# Shaping a minibinder against a bacterial endoribonuclease

The starting design is a helical minibinder of 79 residues, set against an endoribonuclease from Gammaproteobacteria.

Starting design: MSLYERLKALLRRLVVAIYVDEEAKAQKLRAETQELAKKGAEEGTDEEKEQAKEMVGSSEWADAMEAYDEYMEDKKAKQ

Target: MSSHLVMQNIEALTSPGGHYSHVVTANNMSFISGLLPLDKNGVPLTDKPIEFQINQVLENLNACLIGIKAQKTDIAQVKMYITDINEWPVVNELYAKWIGEHKPARLVAGVKELHFGSKIEIEAMVIKEQTL

Predicted complex (target, then binder):
Amino acid sequence: MSSHLVMQNIEALTSPGGHYSHVVTANNMSFISGLLPLDKNGVPLTDKPIEFQINQVLENLNACLIGIKAQKTDIAQVKMYITDINEWPVVNELYAKWIGEHKPARLVAGVKELHFGSKIEIEAMVIKEQTL
Amino acid sequence: MSLYERLKALLRRLVVAIYVDEEAKAQKLRAETQELAKKGAEEGTDEEKEQAKEMVGSSEWADAMEAYDEYMEDKKAKQ
């Protein structure tokens, strides 16, 4: 087992359904797995319009931040994967309100498919200030 | 835009207002959406009456109105 990598699952989220951890941390840098619009019971919101899905994904991201004791301003990079890039304006509106004035590095890409028929998936990298 | 498309756009705006926590805007949009659907059902063309009925009976409408009700209940609980 690696002594420099801390694998952590977030209690507020449904358990990982595969061979991954919610978060992997090395020192003050955390890698958050791609988050899908799954509710606390692991039920995908994939039959709902994208505004419900992005809200659920952002709630899941917030749960990860809480679980690793990080702030939104500790997010260094966000990658957003959308199955219909024409829906980017509504995704951006909800994301922009959620992230506020913080402007991390960002990718937005159109993809063919996401698991469970999801319309959006977000992964993030977090860098915390080290505390004594 | 068709009445259906207009109602769909308003529902989307309503859900966005809820998720960004703009209470007054959400209340206004919910009222506008319900009034437009009512006018369509009562005063519209035959096609518009059917479109209003289809939208009001849809899961999309139900989901948006449920999100609104939960949002307003949360606002009351925190007063």
């Amino acid at each position: 087992m690696s002594s420099h990598l801390v694998m952590q699952n977030i209690e507020a989220l449904t358990s990982p359904g595969g061979h991954y951890s919610h978060v992997v941390t090395a020192n003050n840098m955390s890698f958050i797995s791609g988050l899908l619009p799954l509710d606390k019971n692991g039920v995908p919101l994939t039959d709902k319009p994208i505004e419900f899905q992005i809200n659920q994904v952002l709630e899941n991201l917030n749960a990860c931040l809480i679980g690793i004791k990080a702030q939104k301003t500790d997010i260094a990079q966000v990658k957003m994967y959308i199955t219909d890039i024409n829906e980017w304006p509504v995704v951006n509106e909800l994301y922009a309100k959620w992230i506020g004035e913080h402007k991390p590095a960002r990718l937005v890409a159109g993809v063919k498919e996401l698991h469970f028929g999801s319309k959006i998936e977000i992964e993030a990298m977090v860098i915390k200030e080290q505390t004594l | 835009m068709s009445l259906y498309e207009r109602l769909k756009a308003l529902l989307r705006r309503l859900v966005v207002a809820i998720y960004v926590d703009e209470e007054a805007k959400a209340q206004k949009l919910r009222a506008e959406t319900q009034e437009l659907a009512k006018k369509g059902a009562e005063e519209g063309t035959d096609e518009e009456k059917e479109q209003a009925k289809e939208m009001v009976g849809s899961s999309e409408w139900a989901d948006a109105m449920e999100a609104y009700d939960e949002y307003m209940e949360d606002k009351k609980a925190k007063q």

Every structure and binding effect described here is computed, not measured.

On binder helix 1, Val15 and Tyr19 rest against target Glu51 and Phe52, with Tyr19 also reaching target Asn55. Arg12 lies on target Val90 and forms salt bridges with target Glu51 and Glu87, while Val16 and Val20 meet target Glu93 and Lys97, respectively. On helix 4, Glu60 touches target Pro49 and Asp63 pairs with target Lys48.

Residues belong to the binder unless marked as the target's. Each step alters the current lead, initially this design.

## Helix 1 and the surface around target Phe52

Step 1. Does Arg12Glu + Ala67Ser weaken predicted binding?

Result: Yes, greatly. The binder has no reliable placement. A likely cause is that Glu12 puts negative charge beside target Glu51 and Glu87, which arginine attracts, although the serine near target Phe52 may contribute.

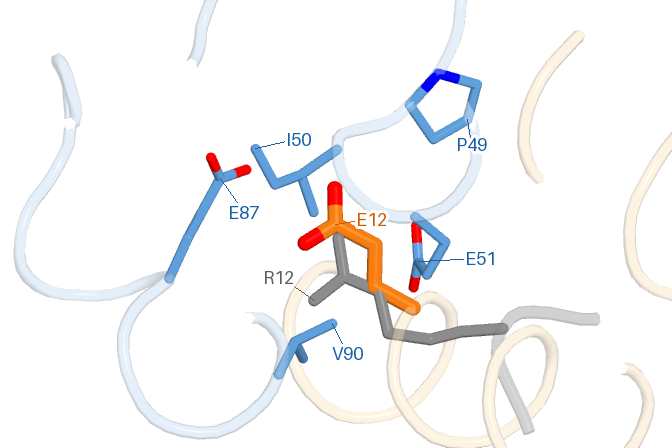
Arg12Glu near target Glu51, Glu87 and Val90, with the old side chain gray, the new one orange and target residues blue. Dashes in these pictures mark polar contacts in a single prediction; the text follows the consensus of the predictions, so the two can differ.

Step 2. What is the net effect of Val16Leu + Tyr19Gln + Ala64Val on binding?

Result: A large predicted loss. The docking becomes too uncertain to read contacts. Trading the ring on target Phe52 for a flexible polar amide may cost packing, but the other mutations could matter too.

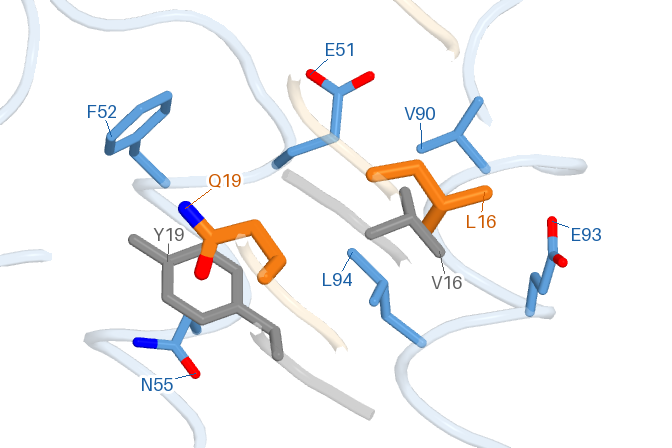
Tyr19Gln and Val16Leu near target Phe52, Asn55 and Glu93.

Step 3. Is the effect of Val15Tyr + Ala64Trp on affinity positive, negative or null?

Result: Negative, as modelled. Tyr15 hydrogen-bonds to the backbone of target Glu51, and Trp64 covers target Pro49, Glu51 and Phe52. However, Tyr19 loses target Glu51 and Phe52, suggesting that the new rings crowd out existing packing.

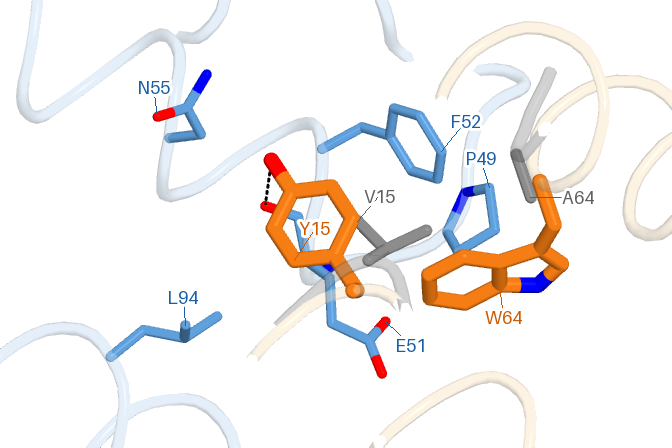
Val15Tyr + Ala64Trp near target Pro49, Glu51 and Phe52.

Step 4. What happens to affinity with Arg12Glu + Tyr19Phe + Glu22Asp?

Result: Predicted affinity falls steeply. No dependable bound arrangement emerges. Charge reversal at position 12 is again the suspect, since Tyr19 sheds only a hydroxyl and Glu22 has no lasting target contact to lose.

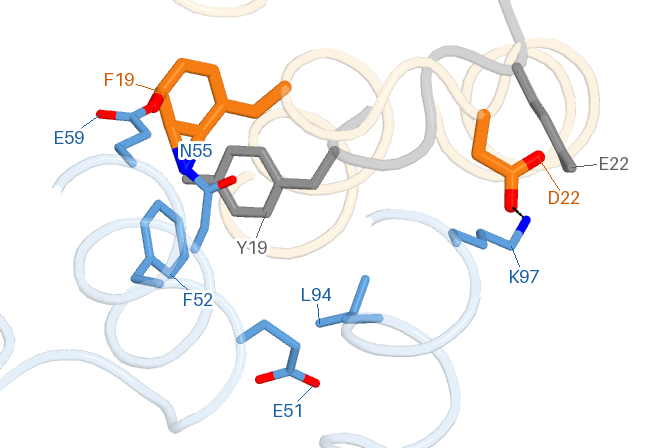
Tyr19Phe and Glu22Asp with target Phe52, Asn55 and Glu59.

Step 5. Is the Val15Leu + Tyr19Ile variant expected to be a weaker binder?

Result: Yes, weaker. Leu15 adds target Pro49, while Ile19 gains target Leu94 but leaves target Phe52. Ala67 gains packing, whereas Glu60 and Asp63 lose theirs. The losses may outweigh the added hydrophobic contact.

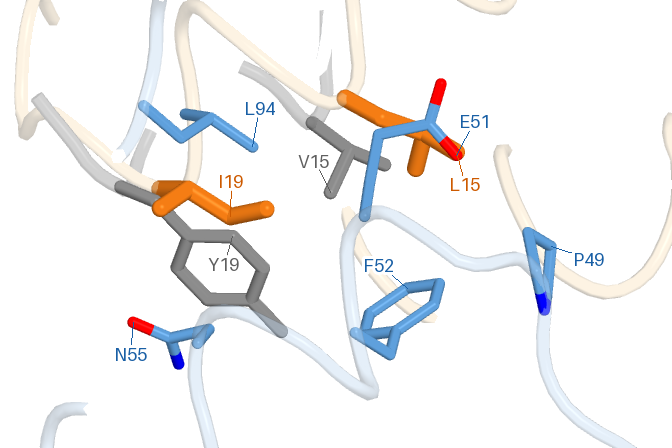
Val15Leu + Tyr19Ile near target Pro49, Phe52 and Leu94.

Step 6. On balance, what does Arg12Leu + Val15Gln + Glu22Tyr do to binding?

Result: It brings a large computed loss. The binder cannot be placed with confidence. Leucine cannot form arginine's salt bridges, and glutamine may be too polar beside target Phe52.

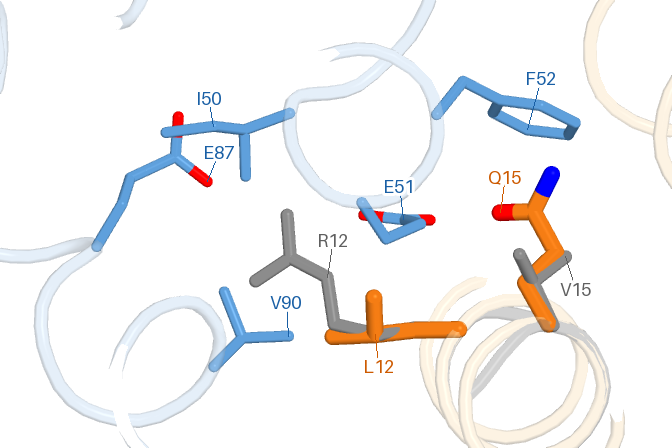
Arg12Leu and Val15Gln overlaid on the current lead's pose, near target Glu51, Phe52 and Glu87.

Step 7. Is Val15Leu + Tyr19Val + Val20Leu positive, negative or neutral for affinity?

Result: Positive in the prediction, and this becomes the current lead. Leu15 reaches target Pro49, Val19 keeps tyrosine's partners, and both Val19 and Leu20 add target Leu94. Ile18 and Ala67 settle on target Phe52, and Arg13 pairs with target Glu93, though Val16, Glu60 and Asp63 give up contacts.

Step 5 also has Leu15, so the difference lies at positions 19 and 20. Compact valine may let the helix sit closer while the longer leucine extends the hydrophobic patch.

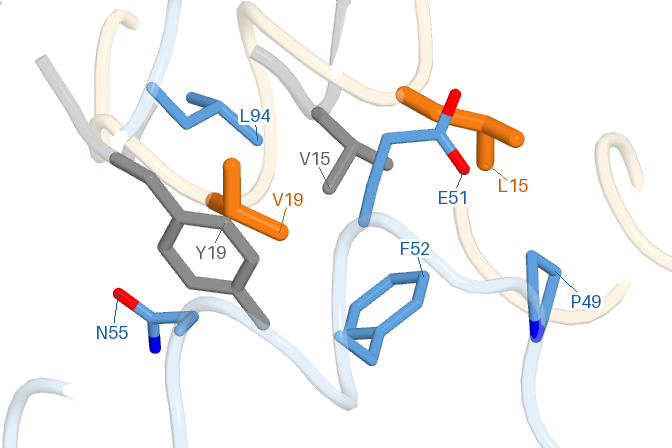
Tyr19Val and Val15Leu near target Pro49, Phe52 and Leu94.

Step 8. How does affinity respond to Val19Tyr + Leu20Ile?

Result: It is predicted to drop sharply. No clear binding position remains. Tyrosine fits the starting design but may be too bulky for the repacked interface, and isoleucine's branching may suit target Leu94 and Lys97 less well.

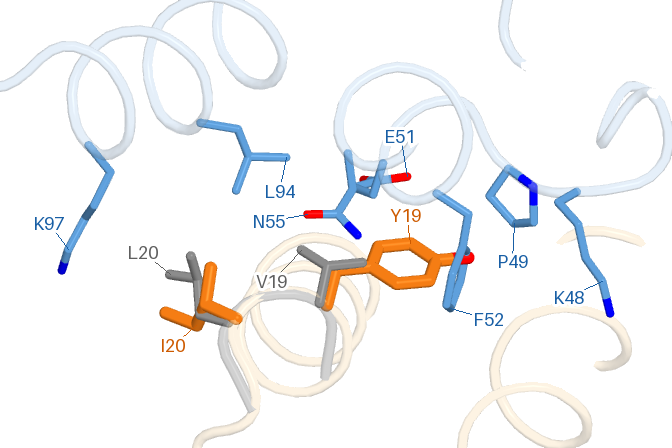
Val19Tyr + Leu20Ile overlaid on the current lead's pose, near target Phe52, Leu94 and Lys97.

## Helices 1 and 4 around target Glu51

Step 9. Does Ser59Lys + Glu60Arg make a weaker binder?

Result: No, a stronger one by prediction, and it becomes the current lead. Arg60 forms a salt bridge with target Glu51, while Lys59 finds no steady partner. Arg12 gives up its bridges to target Glu51 and Glu87, takes over target Glu93 from Arg13, and hydrogen-bonds to the backbone of target Pro89. Replacing negative charge with positive plausibly suits this acidic surface.

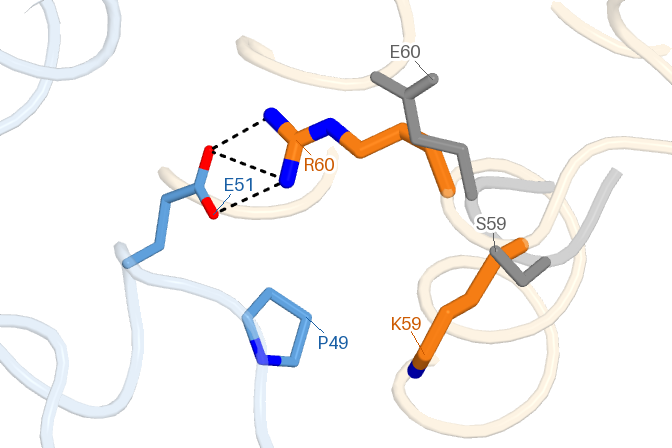
Ser59Lys + Glu60Arg with target Pro49 and Glu51.

Step 10. What net change in binding follows Val19Tyr + Arg60His?

Result: A large predicted loss. The complex is too uncertain to interpret in detail. Bulk returns at position 19, and histidine, shorter and mostly uncharged, is probably a poor partner for target Glu51.

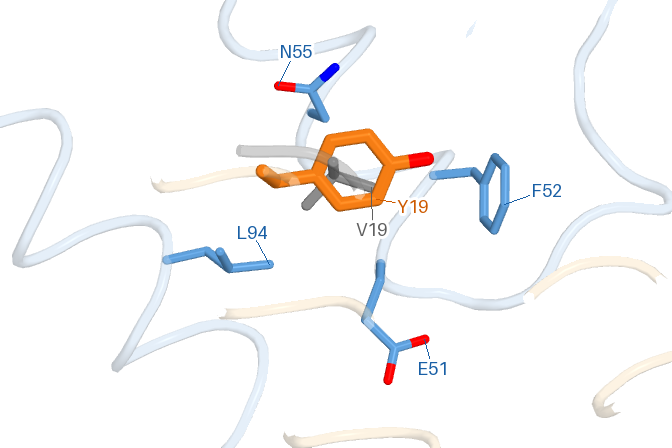
Val19Tyr near target Glu51, Phe52, Asn55 and Leu94.

Step 11. Is the effect of Val19Phe + Glu43Asp + Arg60Glu positive, negative or null?

Result: Strongly negative for computed affinity. Phe19 loses target Leu94, and Glu60 cannot keep the bridge to target Glu51. Arg12 returns to its earlier acidic partners, leaving target Pro89 and Val90. Position 43 makes no steady contact, so the other two mutations are likelier causes.

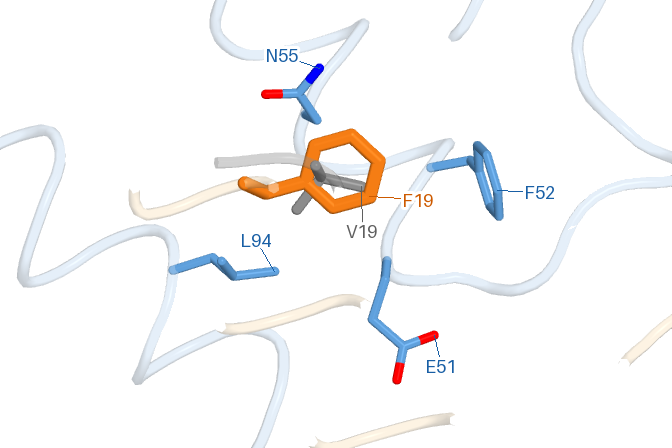
Val19Phe near target Glu51, Phe52, Asn55 and Leu94.

Step 12. What happens to affinity when Arg12Ile + Val19Phe + Arg60Tyr is introduced?

Result: Modelled affinity falls a long way. Ile12 retains only target Val90, and Phe19 again misses target Leu94. Tyr60 hydrogen-bonds to target Glu51 in place of a salt bridge. New contacts from Arg13, Leu15 and Lys59 apparently cannot compensate.

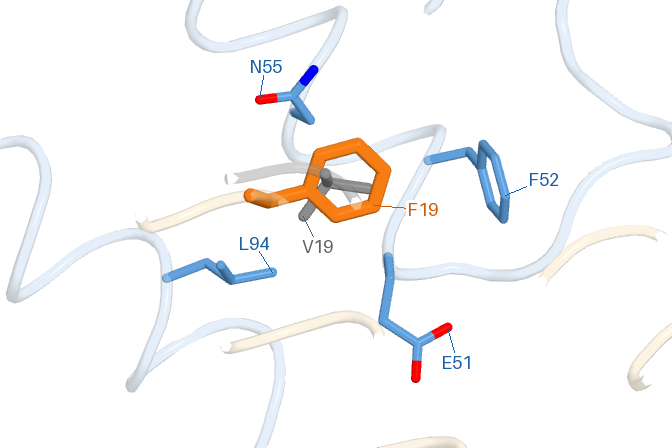
Val19Phe beside target Phe52 and Leu94.

Step 13. Is Arg12Leu + Val19Leu predicted to weaken binding?

Result: Yes, severely. No trustworthy docking results. Leu12 cannot reproduce arginine's polar bonds to target Pro89 and Glu93, and even leucine may be too large at position 19.

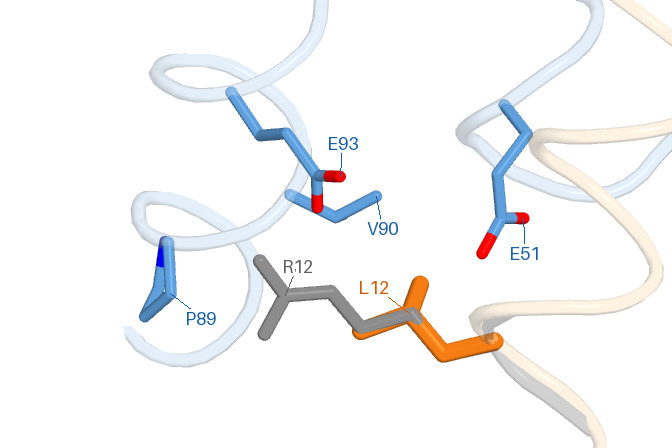
Arg12Leu overlaid on the current lead's pose, near target Pro89, Val90 and Glu93.

Step 14. What is the net effect of Leu15Phe + Ala67Ser + Glu70Gly?

Result: A large loss in expected binding. Phe15 adds target Phe52 and Ser67 still touches it, but Arg12 leaves target Pro89. Gly70 removes a salt bridge that the current lead makes with target Lys48. Glycine and serine may also destabilize helix 4.

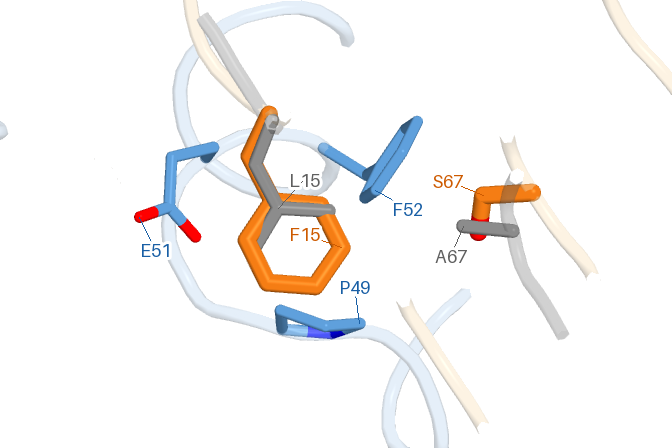
Leu15Phe and Ala67Ser near target Pro49, Glu51 and Phe52.

## The interface rim and the scaffold behind it

Step 15. Is Leu29Ala + Lys76Arg positive, negative or neutral for affinity?

Result: Positive, as computed, and the variant becomes the current lead. Neither position, on helices 2 and 4 respectively, holds a target contact before or after. Arg13 regains its bridge to target Glu93, but the contacts do not explain how the mutations help.

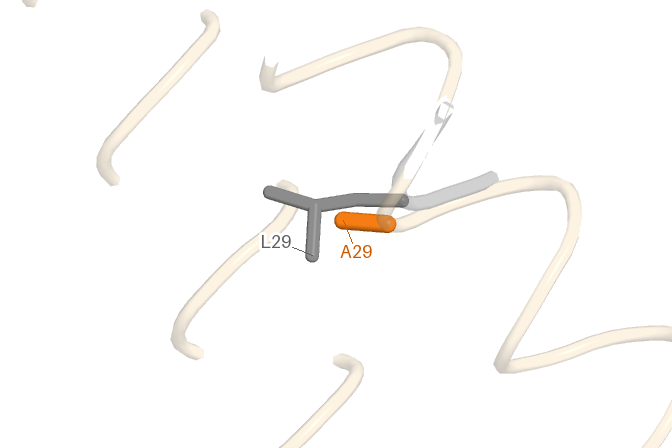
Leu29Ala, with no target residue close enough to draw.

Step 16. Where does affinity go with Glu22Asp + Lys59Gln?

Result: Sharply down, in the prediction. Loop position 22 stays off the target, and position 59 loses a glancing contact with target Asp47. Arg60 also loses target Glu51, which pairs with Arg12 instead. Lys59 may help indirectly through its charge, though the shortened loop side chain could also matter.

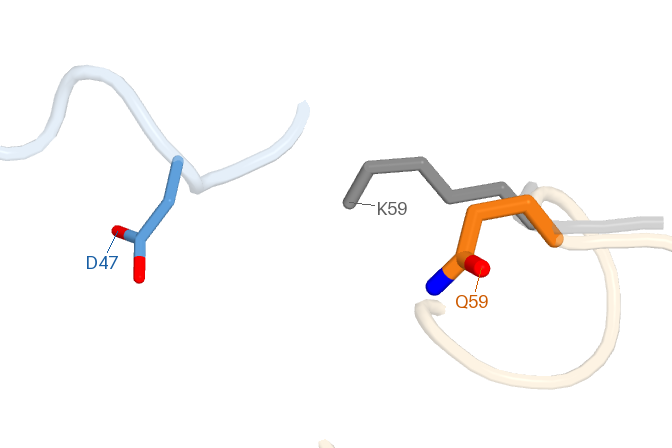
Lys59Gln near target Asp47.

Step 17. Does Leu20Ala + Ala31Glu give a weaker binder?

Result: Yes, predicted binding is weaker. Ala20 no longer reaches target Leu94 or Lys97, while position 31 has no steady contact either way. Lost hydrophobic packing is the simplest explanation.

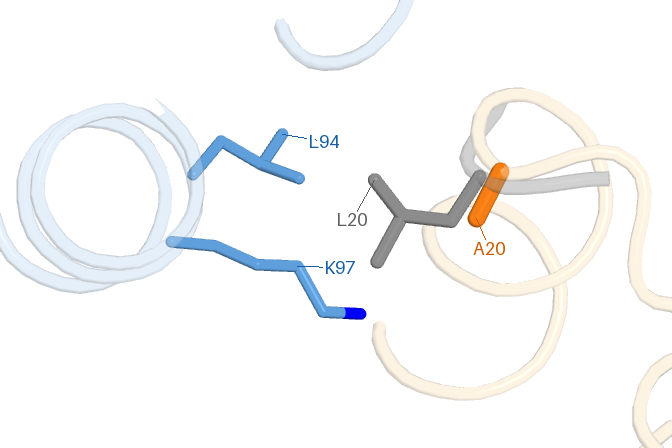
Leu20Ala near target Leu94 and Lys97.

## The whole interface

The best design comes from step 15 and carries Val15Leu + Tyr19Val + Val20Leu + Leu29Ala + Ser59Lys + Glu60Arg + Lys76Arg. It is predicted to bind far better than the start, with a confidently modelled interface.

Final design: MSLYERLKALLRRLLVAIVLDEEAKAQKARAETQELAKKGAEEGTDEEKEQAKEMVGSKRWADAMEAYDEYMEDKRAKQ

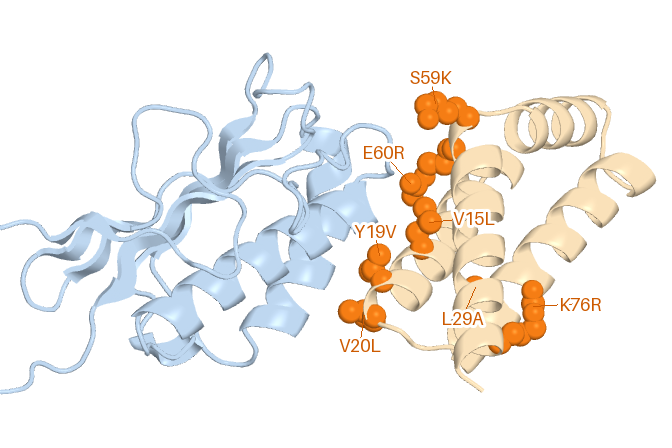
The final complex, with the target pale blue, the binder pale orange and side chains that differ from the start as orange spheres.

Because every step combines mutations, preferences at single positions remain inferences. The predictions favor an aliphatic face on helix 1: Leu15 against target Pro49 and Glu51, compact Val19 among target Glu51, Phe52, Asn55 and Leu94, and Leu20 reaching target Leu94 and Lys97. Val16 adds to the packing on target Leu94, while Ile18 and Ala67 cover target Phe52.

Around this patch, they favor complementary charges: Arg60 for target Glu51, Arg13 for target Glu93 and Glu70 for target Lys48. They also favor keeping Lys59 and Arg12, although the latter's only steady contact in the final model is with target Val90. The changes to avoid, on these predictions, are acidic or neutral replacements for Arg12 and Arg60, aromatic rings at position 15, side chains larger than valine at 19, and cutting Leu20 back to alanine.